# Nanobody designs against the UPF0102 protein F8C82_14500

The target is the UPF0102 protein F8C82_14500 from Flavobacteriia, or possibly one domain of it. Its binding site pairs a helix face with a nearby strand and loop. All structures and binding effects described here are computed, and none is measured.

Target sequence: MKNTKQNIGSEGENLAATHLKSLGYEIIGRNLRIKNDELDILAKDGEMLVFVEVKTRVSDTYGVPEDFVNYQKEQHMIRFAENYIFENDWRGESRFDIVAVHYQGRNTVLRHIVDAFYPSA

Starting nanobody: QVQLQESGGGLVQPGGSLRLSCAASGSISGGLVMGWYRQAPGKQREQVATIATDGKADYADSVKGRFTISRDNAKNTVYLQMNSLKPEDTAVYYCNAWRLETIEWGLWSWGQGTQVTVSS

Modelled complex:
């Protein structure tokens, strides 16, 4: 595989993973891929399977929560989740979370959006 | 307001040891997670080790077996014992600490960094 590695804020993903662990989540995997769909973090919150996307910004501009979610990314995560659930015969509950990481000088603001969206009907 | 003060950096020969310290003060007294990151010239900042209040630690693969993170909760201080140092460990080492403001958001605070140089 000769593709350029996507280097989209591995530090941000580490900060997000550490945040999730501090809440008691179990990190099942990171940077997972099924076919052409990718997922940043897969975790469990108790018996709940949690599909997590990490969004990183490096600027003085802070967006509102809806700026971190777009329709195409939602479909990407939904396909990943459907394939993962099928391949692993997961019978429990699941949800989609977004962790937004915003670098502002010596501070990094992290916002965890639980249940950020639901699959389209 | 949270303040982090690193100390213990310096110049050391390959195979040597250093102990870094990071004292946290202000609103993160007893912060939930503290840790160390490092940034070598021309590289992105990378995670080295983290430690929670209960002592549970995680390490980057590149430092496992050589570095040990520990914390003194009474002093709100985290330490990084670095043994068997190699030239590739040369970097600015940054302390950070996690403070959860609500279940929905929190803040990672960073120190100024301390230089570690491994060279003969």
């Amino acid at each position: 595989m000769k593709n350029t590695k996507q280097n989209i804020g591995s530090e941000g993903e580490n900060l997000a993973a550490t945040h999730l662990k501090s809440l008691g989540y179990e990190i099942i995997g990171r940077n997972l891929r099924i076919k052409n769909d990718e997922l940043d973090i897969l975790a469990k919150d108790g018996e709940m399977l949690v599909f997590v996307e990490v969004k990183t910004r490096v600027s003085d501009t802070y967006g509102v929560p809806e700026d971190f979610v777009n329709y195409q990314k939602e479909q990407h995560m939904i396909r990943f989740a459907e394939n993962y659930i099928f391949e692993n015969d997961w019978r429990g509950e699941s949800r989609f979370d977004i962790v937004a990481v915003h670098y502002q000088g010596r501070n990094t603001v992290l916002r965890h959006i639980v249940d950020a969206f639901y699959p389209s009907a | 307001q949270v303040q982090l003060q690193e100390s213990g950096g310096g110049l050391v020969q390959p195979g040597g040891s250093l102990r870094l310290s990071c004292a946290a003060s202000g609103s993160i007294s007893g912060g939930l997670v503290m840790g160390w990151y490092r940034q070598a010239p021309g590289k992105q900042r990378e995670q080295v080790a983290t430690i929670a209040t209960d002592g549970k630690a995680d390490y980057a693969d590149s430092v496992k077996g050589r570095f040990t993170i520990s914390r003194d909760n009474a002093k709100n201080t985290v330490y990084l014992q670095m043994n068997s140092l190699k030239p590739e460990d040369t970097a600015v080492y940054y302390c950070n600490a996690w403070r959860l403001e609500t279940i929905e958001w929190g803040l990672w605070s960073w120190g100024q960094g301390t230089q570690v140089t491994v060279s003969s």

Numbering is sequential along each chain and follows no antibody scheme. The target's helix presents Glu11, Asn14, Leu15, Thr18, His19, Lys21, Ser22 and Leu23. Its loop residue Arg106 leads into the strand from Asn107 to His112. The starting nanobody pairs its CDR3 backbone with that strand, while framework residues Tyr37, Arg45 and Gln47 meet the helix.

## p.Trp98Phe/p.Ile103Pro

With p.Trp98Phe/p.Ile103Pro, the binder is predicted to bind much more tightly than the starting design. In CDR3, the smaller Phe98 keeps tryptophan's packing on target His19 but gives up target Leu110. Ile103 has no steady contact, whereas the Pro103 backbone hydrogen-bonds to His19. Proline may steady the loop, though neither substitution is tested alone. Both carry forward.

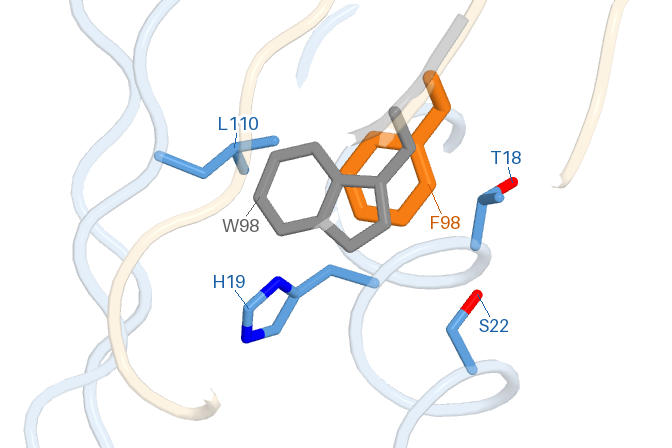
Binder p.Trp98Phe near target Thr18, His19, Ser22 and Leu110, with the old side chain gray, the new one orange and target residues blue. These views use one predicted model apiece and draw its polar contacts as dashes; the text counts only contacts that most of the models share.

## p.Leu100Gly/p.Glu104Ile

The p.Leu100Gly/p.Glu104Ile variant is a far weaker predicted binder than the best design so far. In CDR3, Leu100 rests against target His19 and Leu23, and Glu104 pairs its backbone with target His112. The variant cannot be placed reliably on the target. Glycine removes a hydrophobic side chain and may loosen the loop, but either substitution could be responsible.

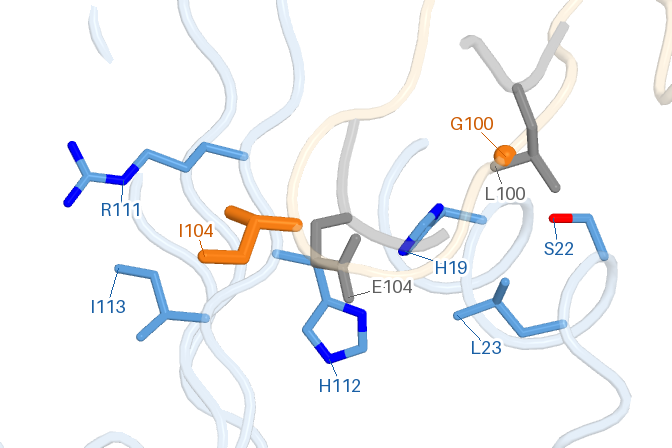
Binder p.Leu100Gly/p.Glu104Ile near target His19, Ser22, Leu23, Arg111, His112 and Ile113.

## p.Phe98Tyr/p.Leu100Phe/p.Gly106Tyr/p.Leu107Val

The combination p.Phe98Tyr/p.Leu100Phe/p.Gly106Tyr/p.Leu107Val makes predicted binding weaker. Binder Tyr98 trades packing on target His19 for a hydrogen bond, and Phe100 loses leucine's helix contacts. Binder Tyr106 keeps glycine's backbone bond to target Leu110 and adds packing there and on His19. Val107, like leucine, lies against target Asn107. The added aromatic bulk may shift the loop, since binder Pro103 also releases His19.

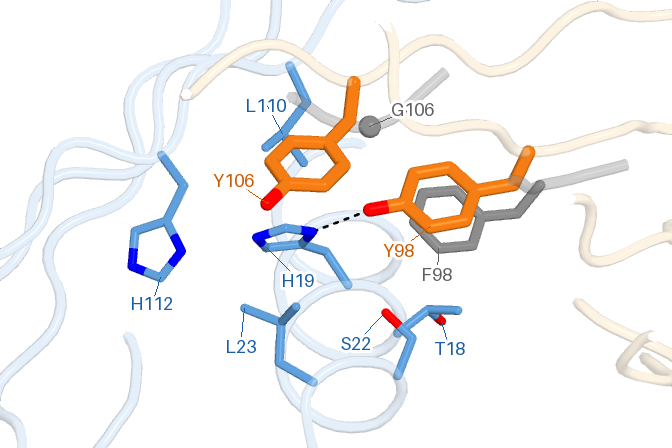
Binder p.Phe98Tyr/p.Gly106Tyr near target Thr18, His19, Ser22, Leu23, Leu110 and His112.

## p.Gly106Asp

The p.Gly106Asp design is probably a much worse binder, according to the prediction. Binder Gly106 pairs its backbone with target Leu110, but with aspartate no dependable complex emerges. A plausible cause is the cost of burying a negative charge between Leu110 and the helix.

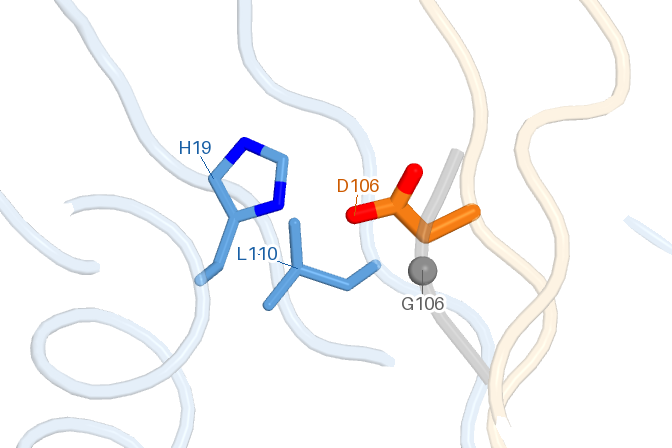
Binder p.Gly106Asp near target His19 and Leu110.

## p.Leu32Val

With p.Leu32Val, the binder is expected to bind less tightly. Leu32 in CDR1 only grazes target Ser22, and the shorter valine has no lasting contact. Elsewhere, binder Pro103 loses its bond to target His19, while Asp58 gains a salt bridge to target Lys21. These mixed changes do not clearly explain the decline.

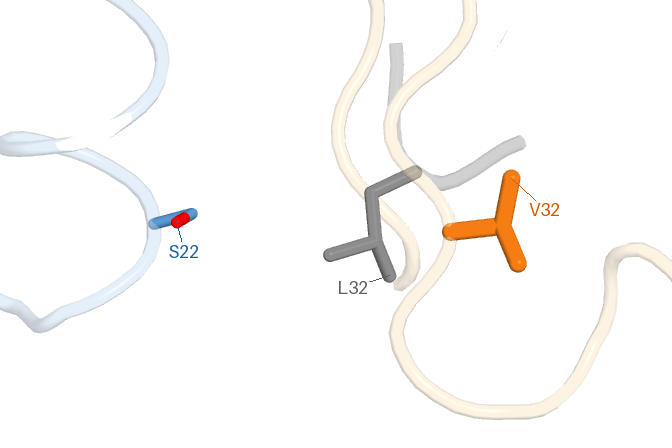
Binder p.Leu32Val near target Ser22.

## p.Leu107His/p.Ser109Leu

The p.Leu107His/p.Ser109Leu variant is a weaker predicted binder than the best design so far. Binder position 107 shifts its packing from target Asn107 to Val109. Binder Leu109, like the serine it replaces, only brushes target Arg106 and Asn107, so its hydrophobic bulk gains little. Framework Trp110 stops packing on target Arg106, suggesting a poorer fit at this end of the strand.

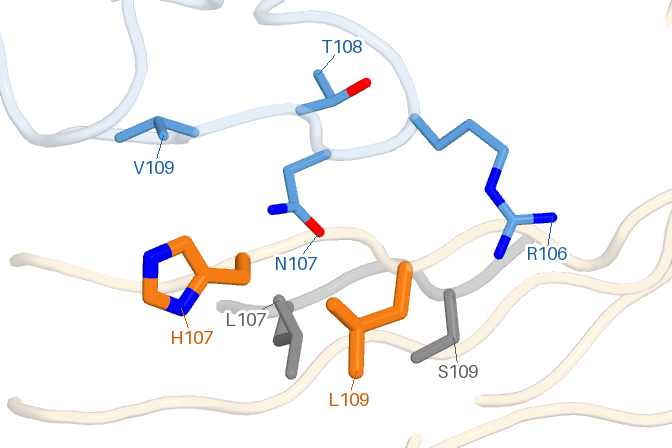
Binder p.Leu107His/p.Ser109Leu near target Arg106, Asn107, Thr108 and Val109.

## p.Asp58Trp/p.Gly106Met

The pair p.Asp58Trp/p.Gly106Met makes predicted binding far weaker, leaving no reliable binding arrangement. Tryptophan removes a CDR2 charge that complements target Lys21, although Asp58 hardly reaches it in the best design so far. Methionine adds a long side chain where binder Gly106 pairs with target Leu110. Their effects cannot be separated.

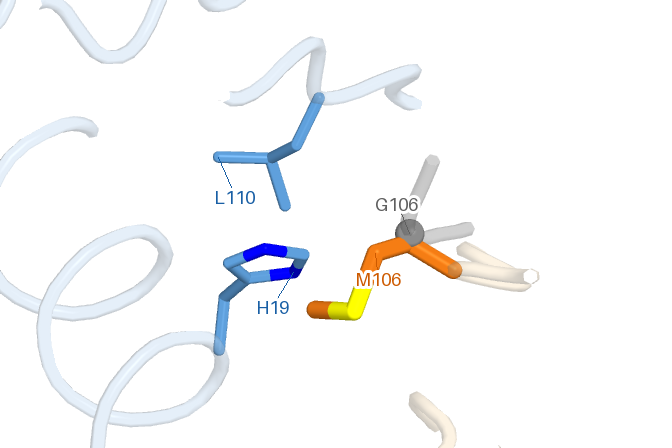
Binder p.Gly106Met near target His19 and Leu110, with the variant laid onto the earlier design's pose.

## p.Glu104Tyr

The prediction marks p.Glu104Tyr as probably a much worse binder. Binder Tyr104 keeps the backbone bond to target His112 and adds packing on target Val114, while Pro103 loses its bond to target His19. The ring may displace the loop tip, but the contacts do not account for so large a drop.

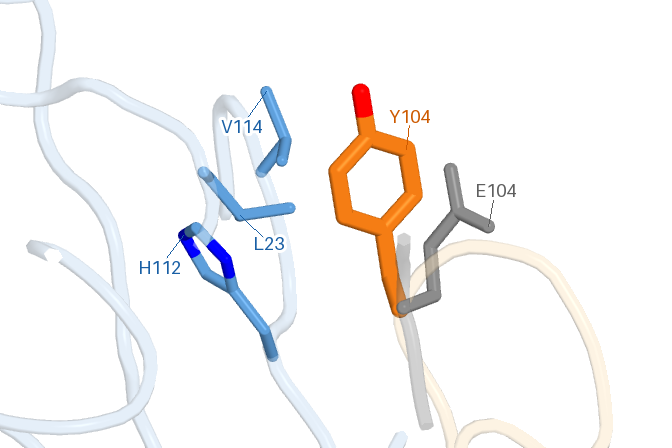
Binder p.Glu104Tyr near target Leu23, His112 and Val114.

## p.Phe98Gly/p.Leu100Val/p.Trp105Tyr/p.Gly106Trp

With p.Phe98Gly/p.Leu100Val/p.Trp105Tyr/p.Gly106Trp, the binder is predicted to bind less tightly. Binder positions 98 and 100 shrink and lose their helix contacts. Tyr105 preserves tryptophan's packing on target Val109 and Arg111. Binder Trp106 keeps the backbone pairing, packs on target His19 and Ser22, and hydrogen-bonds to His19. Those additions apparently do not repay the losses.

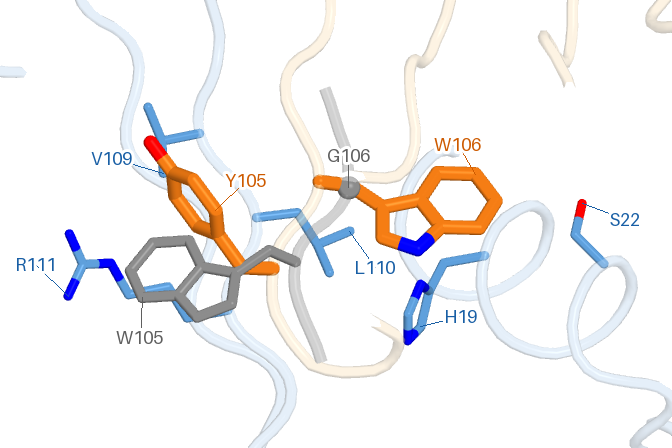
Binder p.Trp105Tyr/p.Gly106Trp near target His19, Ser22, Val109, Leu110 and Arg111.

## p.Trp108Phe

The p.Trp108Phe variant is a stronger predicted binder than the best design so far, and carries forward. Binder Phe108 retains packing on target Leu15 and Thr18 and the backbone bond to target Thr108, but loses Leu110. The smaller ring may let the helix settle closer: binder Tyr37 gains contact with Leu15, Phe98 reaches target Ser22, and Asp58 forms its salt bridge with target Lys21.

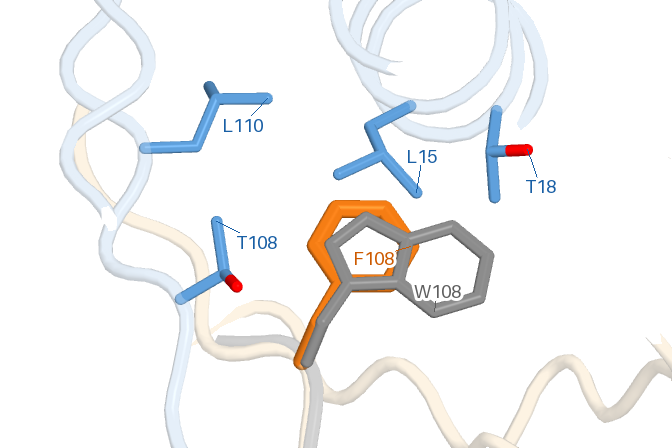
Binder p.Trp108Phe near target Leu15, Thr18, Thr108 and Leu110.

## p.Leu32Lys/p.Phe98Met/p.Glu104Ala/p.Gly106Ser

The combination p.Leu32Lys/p.Phe98Met/p.Glu104Ala/p.Gly106Ser makes predicted binding stronger, and all four substitutions carry forward. Binder Lys32 reaches target Ser22, which leucine does not steadily contact. Flexible Met98 keeps phenylalanine's packing on target Thr18 and His19 but leaves Ser22. Ala104 preserves the backbone bond to target His112.

Binder Ser106 keeps its pairing with target Leu110 and adds a hydrogen bond to His19, a plausible role for a small hydroxyl side chain. Binder Gln47 also gains a bond to Thr18, and Phe108 reaches Leu110. No single substitution can be credited.

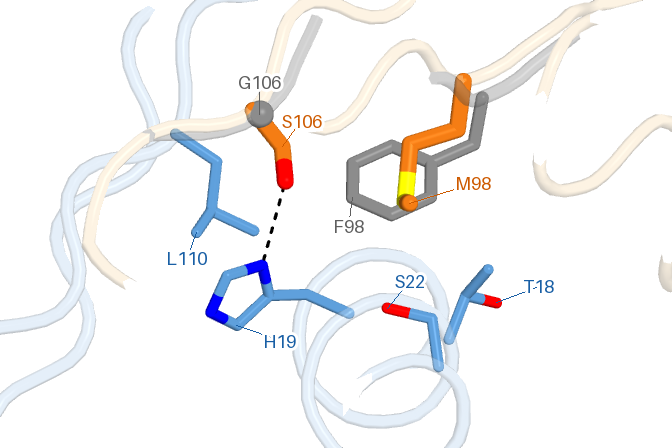
Binder p.Phe98Met/p.Gly106Ser near target Thr18, His19, Ser22 and Leu110.

## p.Phe108Glu

The p.Phe108Glu design is computed to be a much worse binder, with no trustworthy placement on the target. Binder Phe108 sits against target Leu15, Thr18 and Leu110. Glutamate likely fails by putting a charge into this largely hydrophobic patch while removing the ring that covers it.

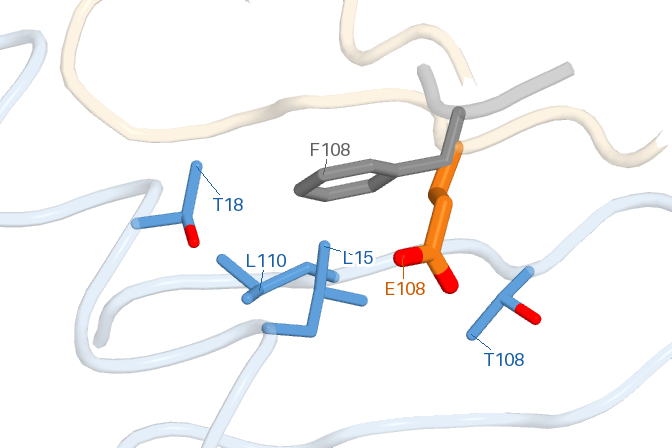
Binder p.Phe108Glu near target Leu15, Thr18, Thr108 and Leu110.

## p.Val33Leu/p.Pro103Gly/p.Leu107Tyr/p.Ser109Asp

With p.Val33Leu/p.Pro103Gly/p.Leu107Tyr/p.Ser109Asp, the binder is expected to bind far less tightly. In CDR1, Leu33 loses valine's close fit on target Thr18. Binder Gly103 loses the bond to target His19, Tyr107 shifts from target Asn107 to Val109, and Asp109 gives up serine's hydrogen bond to Asn107. Binder Met98 also leaves the helix, suggesting a broad loosening with no single identifiable cause.

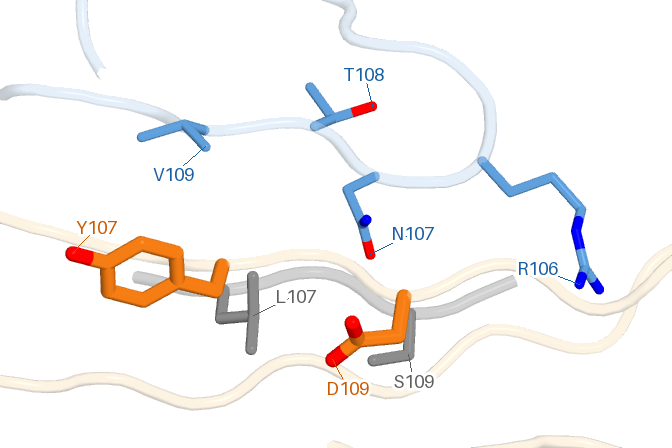
Binder p.Leu107Tyr/p.Ser109Asp near target Arg106, Asn107, Thr108 and Val109.

## p.Ala104Ser

The p.Ala104Ser variant is about the same in predicted binding as the best design so far, which stays in place. Binder Ser104 keeps the backbone bond to target His112, and its hydroxyl adds no contact. Some framework contacts with the helix lapse without evident cost.

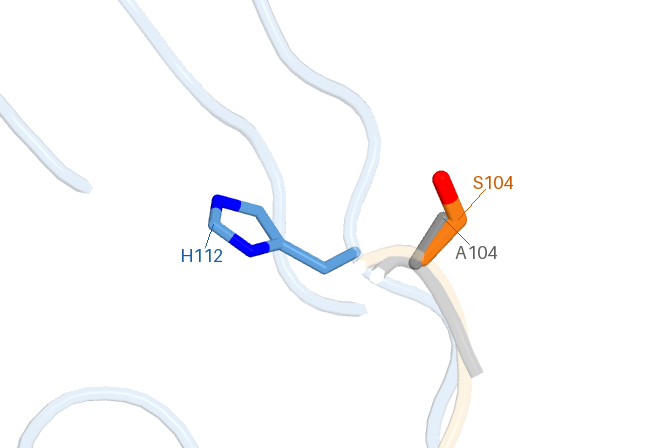
Binder p.Ala104Ser near target His112.

## p.Leu100Asn/p.Pro103Phe

The pair p.Leu100Asn/p.Pro103Phe makes little difference to predicted binding and is not carried forward. Binder Asn100 exchanges packing on target Leu23 for a hydrogen bond to target Ser22. Phe103 loses proline's bond to target His19 and only skims the surface. The new bond may offset the losses, and neither leucine nor proline appears indispensable.

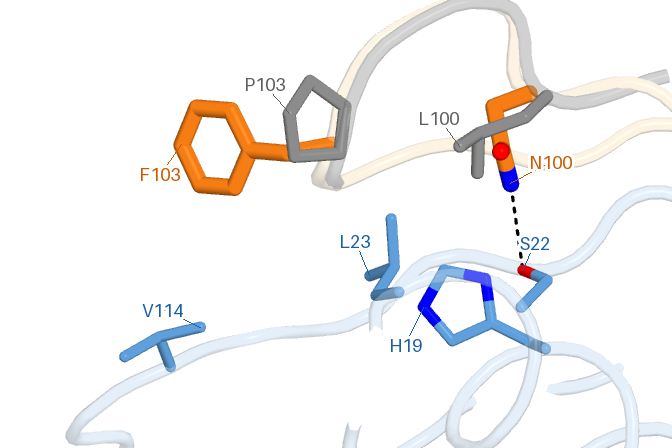
Binder p.Leu100Asn/p.Pro103Phe near target His19, Ser22, Leu23 and Val114.

## The final design

The best design overall is p.Leu32Lys/p.Trp98Met/p.Ile103Pro/p.Glu104Ala/p.Gly106Ser/p.Trp108Phe. It is predicted to bind far better than the start, with a confidently modelled interface.

Final nanobody: QVQLQESGGGLVQPGGSLRLSCAASGSISGGKVMGWYRQAPGKQREQVATIATDGKADYADSVKGRFTISRDNAKNTVYLQMNSLKPEDTAVYYCNAMRLETPAWSLFSWGQGTQVTVSS

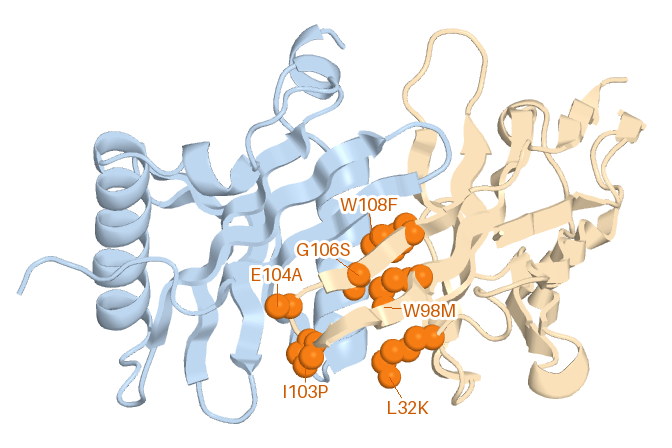
The final complex, with the target pale blue, the binder pale orange and side chains that differ from the start as orange spheres.

## What this target wants

The predictions favor a CDR3 that pairs with the target strand while covering the helix. Binder positions 104, 106, 108 and 110 bond through their backbones to target His112, Leu110, Thr108 and Arg106, respectively. An aromatic at binder 105 covers target Val109 and Arg111. Framework Trp110 spans helix and loop, while Arg45 and Asp58 complement target Glu11 and Lys21.

The clearest preference is at binder 108, where phenylalanine outperforms tryptophan and glutamate is strongly disfavored. Small alanine or serine suits binder 104. Evidence from combined substitutions supports methionine at 98, serine at 106 and lysine at 32, and favors retaining Val33, Leu107 and Ser109. Binder positions 100 and 103 allow some variation.

The predictions argue against acidic side chains at binder 106 and 108, tyrosine at 104 and valine at 32. Designs with bulky residues at 106 also fare worse, though always alongside other changes. Extra contacts alone are a poor guide, as several designs that add them are predicted to bind more weakly.